Side-chain changes in a minibinder against a Neisseriaceae cytoplasmic protein

The surface that the binder covers on its target, a cytoplasmic protein from Neisseriaceae, is made largely of loops, bordered by strands and helices. Aromatic side chains cluster on one side and acidic ones on the other. The starting design, a minibinder of 65 residues, lays its first two helices across both. Every structure and outcome here reflects a computed view of the interface, not a laboratory measurement.

Target sequence: MPNRFQVASSSGNKMTNLSTDEALGAAAIAAHQFSFKNKAYLLPPQRCGCFSCLAIFRSTELEEGDFVPEDDGQFTACCPYCGIDSVIGENCGYAITPELLAAMQDYWF

Starting binder sequence: QYKSKHERAAYLFLRQLRRLAAKETKSESDIDKMQYALRFLKRYYERNGELSEEVVYYYRKLFGQ

Predicted starting complex, target first:
Amino acid sequence: MPNRFQVASSSGNKMTNLSTDEALGAAAIAAHQFSFKNKAYLLPPQRCGCFSCLAIFRSTELEEGDFVPEDDGQFTACCPYCGIDSVIGENCGYAITPELLAAMQDYWF
Amino acid sequence: QYKSKHERAAYLFLRQLRRLAAKETKSESDIDKMQYALRFLKRYYERNGELSEEVVYYYRKLFGQ
């Protein structure tokens, strides 16, 4: 099959792209829940990503000042580079890839 | 000029909230973006000891009856 990607914006064309785009879109929406009250999930060393500035970094780069308190005493991470509460870590169950972070950036910003 | 990255972040979220609030018809994504912005802004103003009548206004406009 010659390759095709004339389809980027056309409807009804690349089947693999539609399936991949649907899965990525669903993941981008669902993964956002792990950007909130997430200090406990981020304490173990792990790959993290920011879906605002697209940085990928180790959770060990987060410092105490990067966590902000929530109403119930839990804490939310803010990105050490851009300051937005847009950090997720791989221990939430989603692979931290440039593609996921870009899809999240597109949906949430 | 911004005094911190968090002040810049608050400005960007507030700008997005205002833009989306002005739309006559809001998609599910628009509502998700507004809720996300409100999450950051509420926490930001509370940490700075400020009452933000604007944030309360947009929250009520989006969710209030």

Each variant is compared with the baseline, the best design up to that point. All changes are in the binder.

Arg43Trp is expected to lower affinity for the target sharply. In the baseline, Arg43 on the second helix lies against the target's Val68 and forms salt bridges with its Glu70 and Asp85. With tryptophan, the binder has no reliable modelled position. A bulky, neutral ring is probably a poor partner for these carboxylates, and the change is discarded.

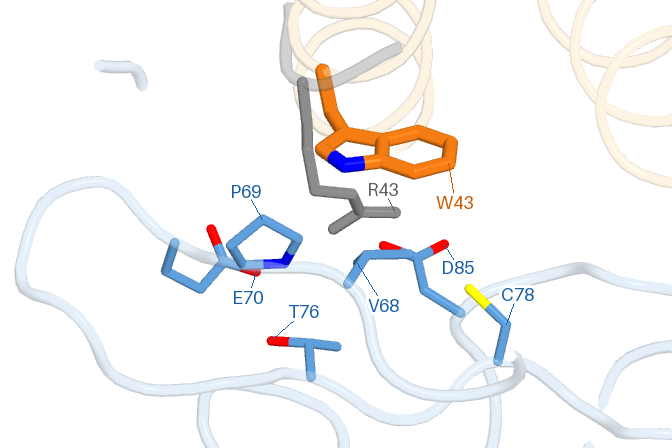
Arg43Trp near the target's Val68, Glu70 and Asp85, with the old side chain gray, the new one orange and target residues blue. Dashes in these pictures mark polar contacts in a single prediction; the text counts only contacts that most of the models share.

Against the baseline, Glu28Gln likely ties on binding. Glu28, on the second helix, only grazes the target's Tyr107, and glutamine does the same. The charge seems to matter little at this edge of the interface, so the baseline stands.

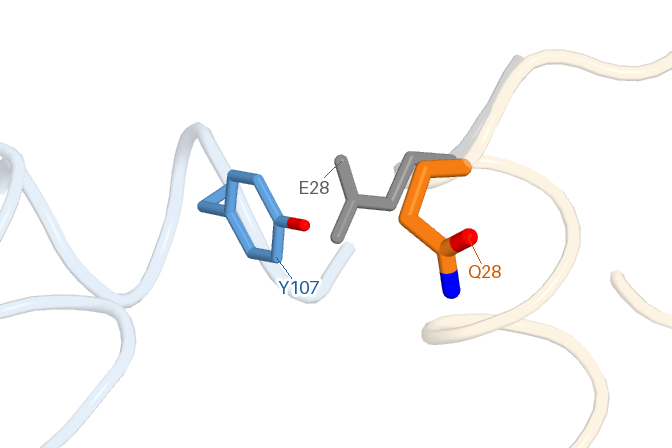
Glu28Gln beside the target's Tyr107.

Following Glu28Asp, Lys33Asp and Glu46Gln, the binder is predicted to bind much more weakly. No dependable pose emerges, and the set is dropped. Of these second-helix residues, Lys33 rests on the target's Trp108, whereas Glu28 is peripheral and Glu46 sits near the like-charged target Asp71. A short carboxylate would cover an indole poorly, which makes Lys33Asp a plausible but unisolated cause.

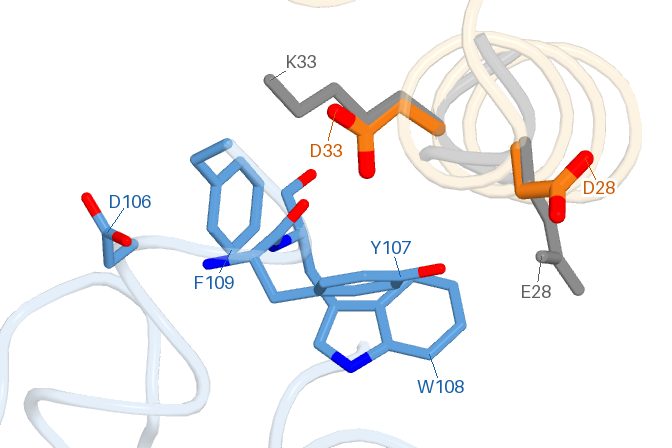
Lys33Asp and Glu28Asp laid onto the earlier pose, near the target's Tyr107, Trp108 and Phe109.

Tyr11His, Gln16Glu and Asp32His together are expected to leave affinity about intact. On the first helix, position 11 has no lasting target contact with either side chain, and Glu16 loses the packing of Gln16 on the target's Phe109. On the second, histidine reproduces the role of Asp32, hydrogen bonding to the target's Tyr107 and packing against that residue and Trp108. A negative charge therefore appears unnecessary at position 32. The baseline is retained.

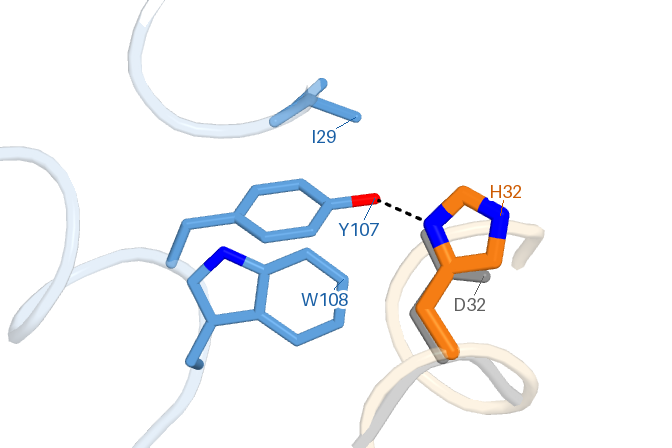
Asp32His with the target's Ile29, Tyr107 and Trp108.

The combination of Asp32Glu, Lys42Glu and Arg47Leu likely loses heavily to the baseline. The variant cannot be placed with confidence and is set aside. Along the second helix, Asp32 had bonded to the target's Tyr107, Lys42 had brushed its Asp71, and Arg47 had lain on its Val68 and Pro69. Longer glutamate might misplace the bond to Tyr107, and losing two positive charges might be unwelcome on an acidic surface, but these effects cannot be separated here.

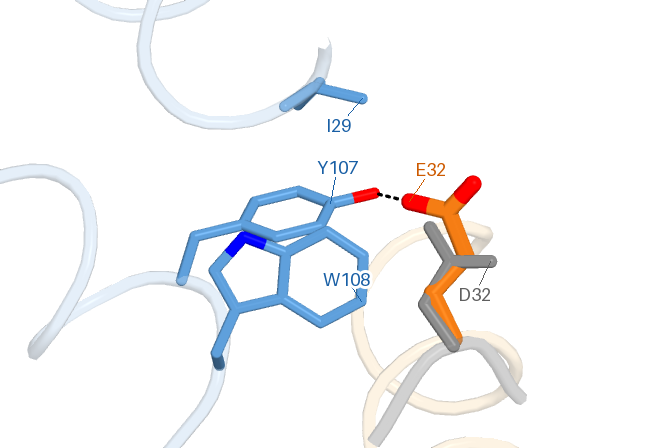
Asp32Glu with the target's Ile29, Tyr107 and Trp108.

With Lys5Arg, modelled binding is far weaker. Lys5, on the first helix, forms a salt bridge with the target's Asp66, donates a hydrogen bond to the backbone of its Pro80 and packs on its Cys82 and Gly83. Arginine keeps the charge, yet no trustworthy pose results. The site may suit a compact ammonium group better than a broad guanidinium, and lysine stays.

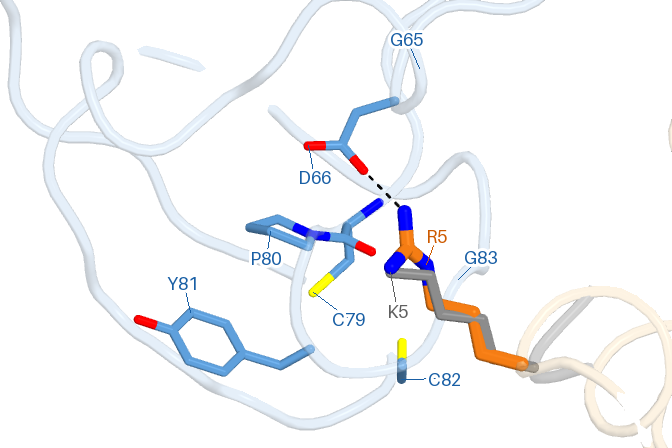
Lys5Arg near the target's Asp66, Pro80, Cys82 and Gly83.

Gln16Ile, Ser29Leu and Arg43Lys are expected to reduce affinity greatly. The placement of the binder becomes uncertain, and none is kept. The first two put larger hydrophobic groups where polar residues met the target's Phe109 and Tyr107. The third preserves the charge at position 43, although lysine may span the target's Glu70 and Asp85 less well than arginine. Any of the three could contribute.

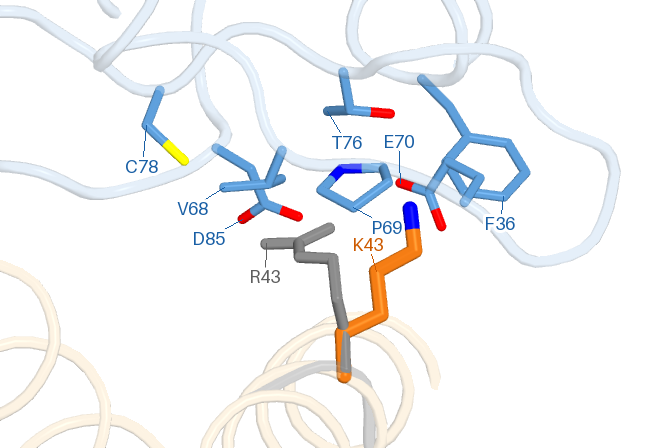
Arg43Lys laid onto the earlier pose, near the target's Val68, Glu70 and Asp85.

Against the baseline, Arg47Leu alone likely wins on binding. Arginine at this second-helix position packs on the target's Val68 and Pro69 without forming a salt bridge, and leucine keeps the same partners. A nonpolar side chain presumably suits this hydrophobic patch better. The earlier loss involving this change thus points to Asp32Glu, Lys42Glu or the combination. The Leu47 variant becomes the baseline.

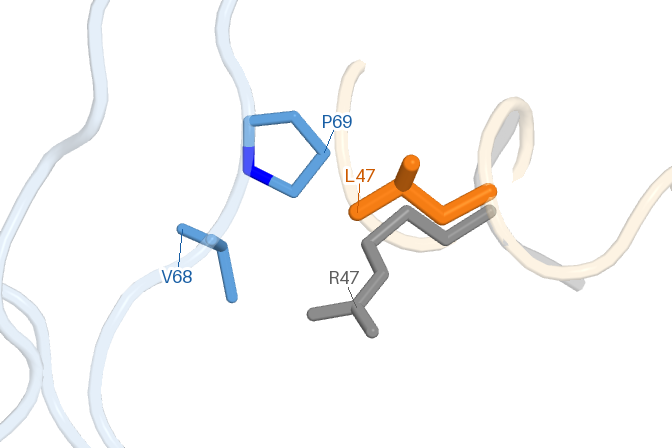
Arg47Leu against the target's Val68 and Pro69.

After Arg39Tyr, Phe40Val and Arg43Leu, predicted binding is much weaker. All three second-helix residues had met the target's Asp85, the arginines through salt bridges and Phe40 through packing. Arg39 had also hydrogen bonded to the target's Ser35, and Arg43 had paired with its Glu70. The variant finds no convincing pose, perhaps because these acids lose their positive partners, and it is rejected.

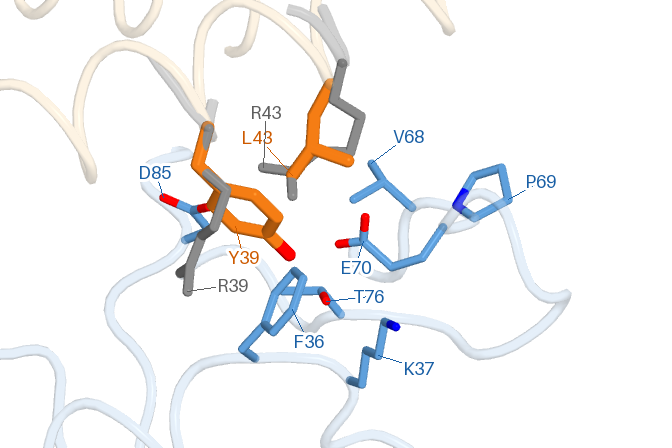
Arg43Leu and Arg39Tyr laid onto the earlier pose, near the target's Phe36, Glu70 and Asp85.

His6Arg, Ser29Gln and Glu46Arg together are expected to raise affinity. On the first helix, His6 had packed on the target's Gly83, whereas Arg6 lies on its Cys78 and hydrogen bonds to the backbone of its Gly65. Gln29 keeps the packing on the target's Tyr107 and adds a bond to that residue's backbone. Glu46 had no persistent partner in the baseline, but Arg46 forms a salt bridge with the target's Asp71 and bonds to the backbone of its Pro69.

Elsewhere, the binder's Lys5 trades packing on the target's Gly83 for Tyr81, and its Lys33 gains a bond to the target's Phe109 backbone. Longer hydrogen-bond donors appear to reach previously unused groups, although no single change can take the credit. All three enter the baseline.

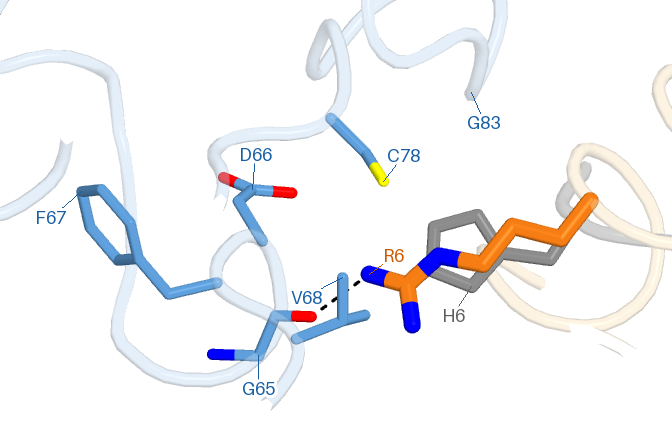
His6Arg near the target's Gly65, Cys78 and Gly83.

Lys23Ile likely ties with this baseline. The position lies in a binder loop, where neither side chain holds a contact with the target. That probably explains the indifference, and lysine is retained.

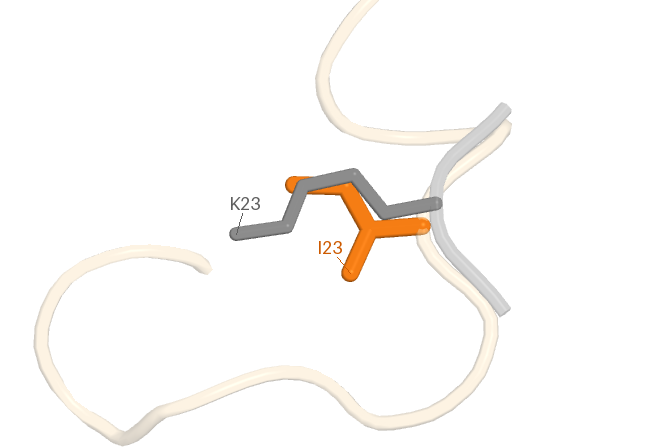
Lys23Ile, with no target residue close enough to draw.

With Glu28Gln on the updated baseline, the binder is predicted to bind about as strongly as before. Either residue again only skims the target's Tyr107. The neighbouring binder residue Gln29 gains a hydrogen bond to the backbone of the target's Asp106, but without evident benefit, and the change is not adopted.

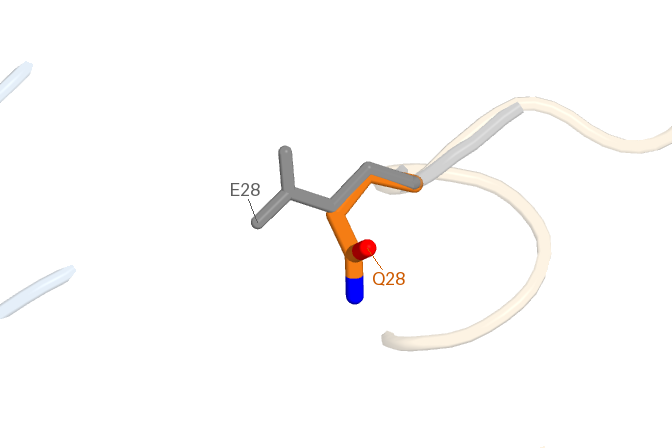
Glu28Gln, with no target residue near enough to show.

Lys61Met is expected to leave affinity essentially unchanged. It sits on the third helix, where neither lysine nor methionine settles against the target, so the baseline stays as it is.

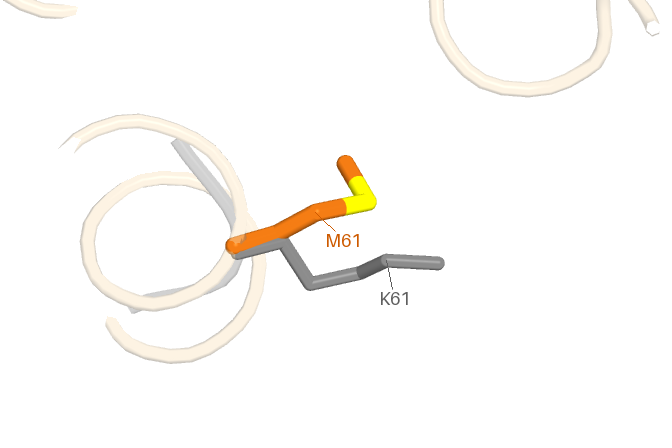
Lys61Met, with no target residue within drawing range.

Lys5Arg, Tyr36His and Lys42Arg together likely lose by a wide margin. The binder adopts a different pose. Position 5 leaves the target's Pro80, Tyr81 and Cys82 for its Ser35, Phe36 and Asp85. Tyr36, on the second helix, had packed among the target's His32, Phe51, Trp108 and Phe109 and bonded to its Asp85 backbone, whereas His36 meets its Ser52, Gln105 and Phe109. Position 42 remains without a stable partner. Lys5Arg was damaging alone and may suffice to explain the result. The set is discarded.

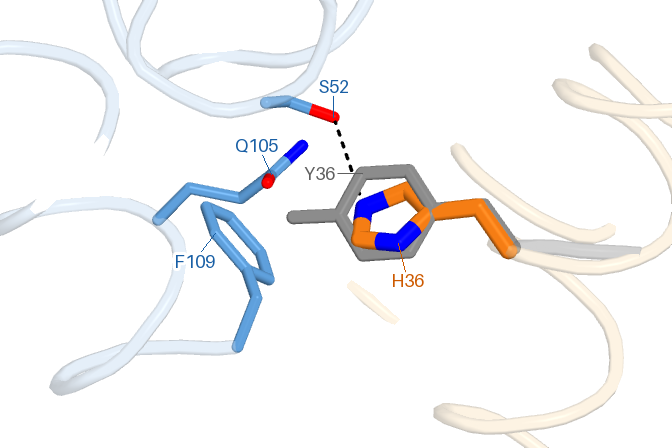
Tyr36His near the target's Ser52, Gln105 and Phe109, with the old binder laid onto the new pose.

Following Tyr36His, Arg46Lys and Val56Glu, computed binding is far weaker. His36 stays among the target's aromatic residues and hydrogen bonds to the target's His32, but the bond to the Asp85 backbone disappears. Lys46 keeps the salt bridge to the target's Asp71 while losing the packing there and the bond to its Pro69. Position 56, on the third helix, makes no steady contact before or after. Shorter side chains may fail to reach these backbone groups, and a new bond from the binder's Gln29 to the target's Asp106 backbone does not compensate. The baseline stands.

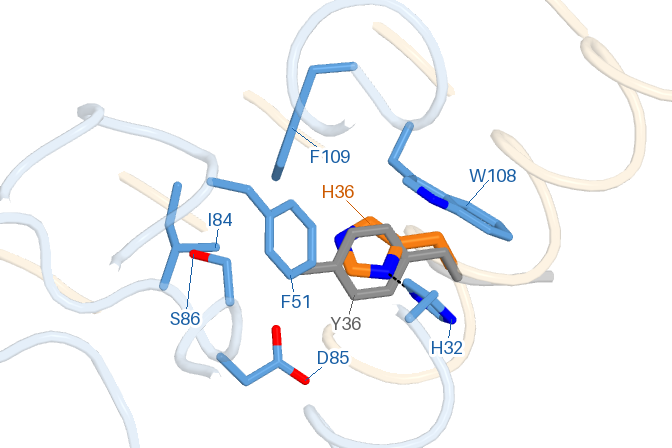
Tyr36His among the target's His32, Phe51, Asp85, Trp108 and Phe109.

Arg6Tyr, Arg39Trp and Leu47Ile are expected to lower affinity substantially. Tyr6 packs on the target's Cys78 and Gly83 but gives up the bond to its Gly65. Trp39 still touches the target's Phe36, yet loses the hydrogen bonds to its Ser35 and Asp85 and the salt bridge to the latter. Ile47 holds the target's Val68 but not Pro69. Packing seems a poor substitute for the polar contacts, though the individual costs are unknown, and the changes are not kept.

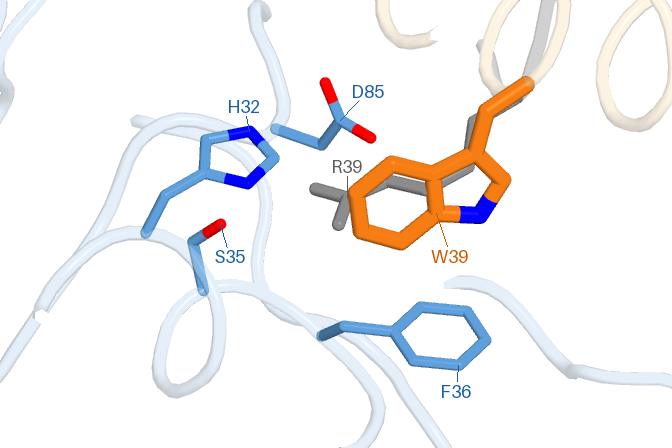
Arg39Trp near the target's Ser35, Phe36 and Asp85.

The best design overall carries His6Arg, Ser29Gln, Glu46Arg and Arg47Leu. Its interface is modelled with confidence, and it is predicted to bind far better than the starting design.

Final binder sequence: QYKSKRERAAYLFLRQLRRLAAKETKSEQDIDKMQYALRFLKRYYRLNGELSEEVVYYYRKLFGQ

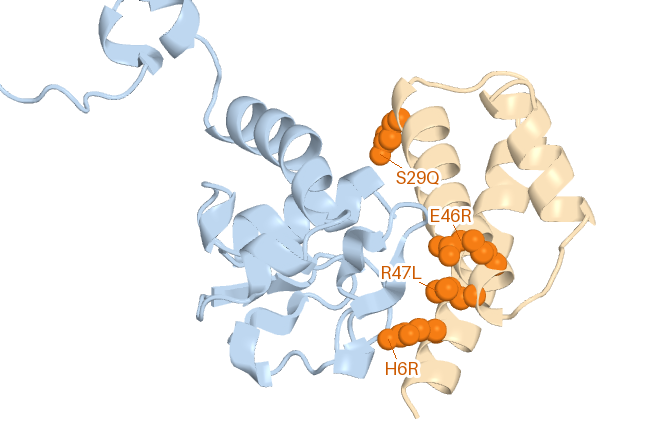
The final complex, with the target pale blue, the binder pale orange and side chains that differ from the start as orange spheres.

On the acidic side of this target, the predictions favor arginines at binder positions 39, 43 and 46, facing the target's Asp85, Glu70 and Asp71, with leucine at 47 over its Val68 and Pro69. On the aromatic side, they favor Tyr36 in the ring cluster, Lys33 along the target's Trp108, and hydrogen-bonding residues toward its Tyr107, namely glutamine at 29 and aspartate or histidine at 32. The first helix contributes Lys5 and Arg6 to the target's backbone, and Ala9 and Phe13 to packing on its Ile84.

Binder positions 23, 28 and 61 tolerate the substitutions tried. The clearest changes to avoid are arginine at 5 and tryptophan at 43. Evidence from combined changes also argues against removing the other interface arginines, shortening Tyr36 or making position 33 acidic. Preserving charge alone appears insufficient, since the favored side chains also have the length and shape to reach particular groups on the target.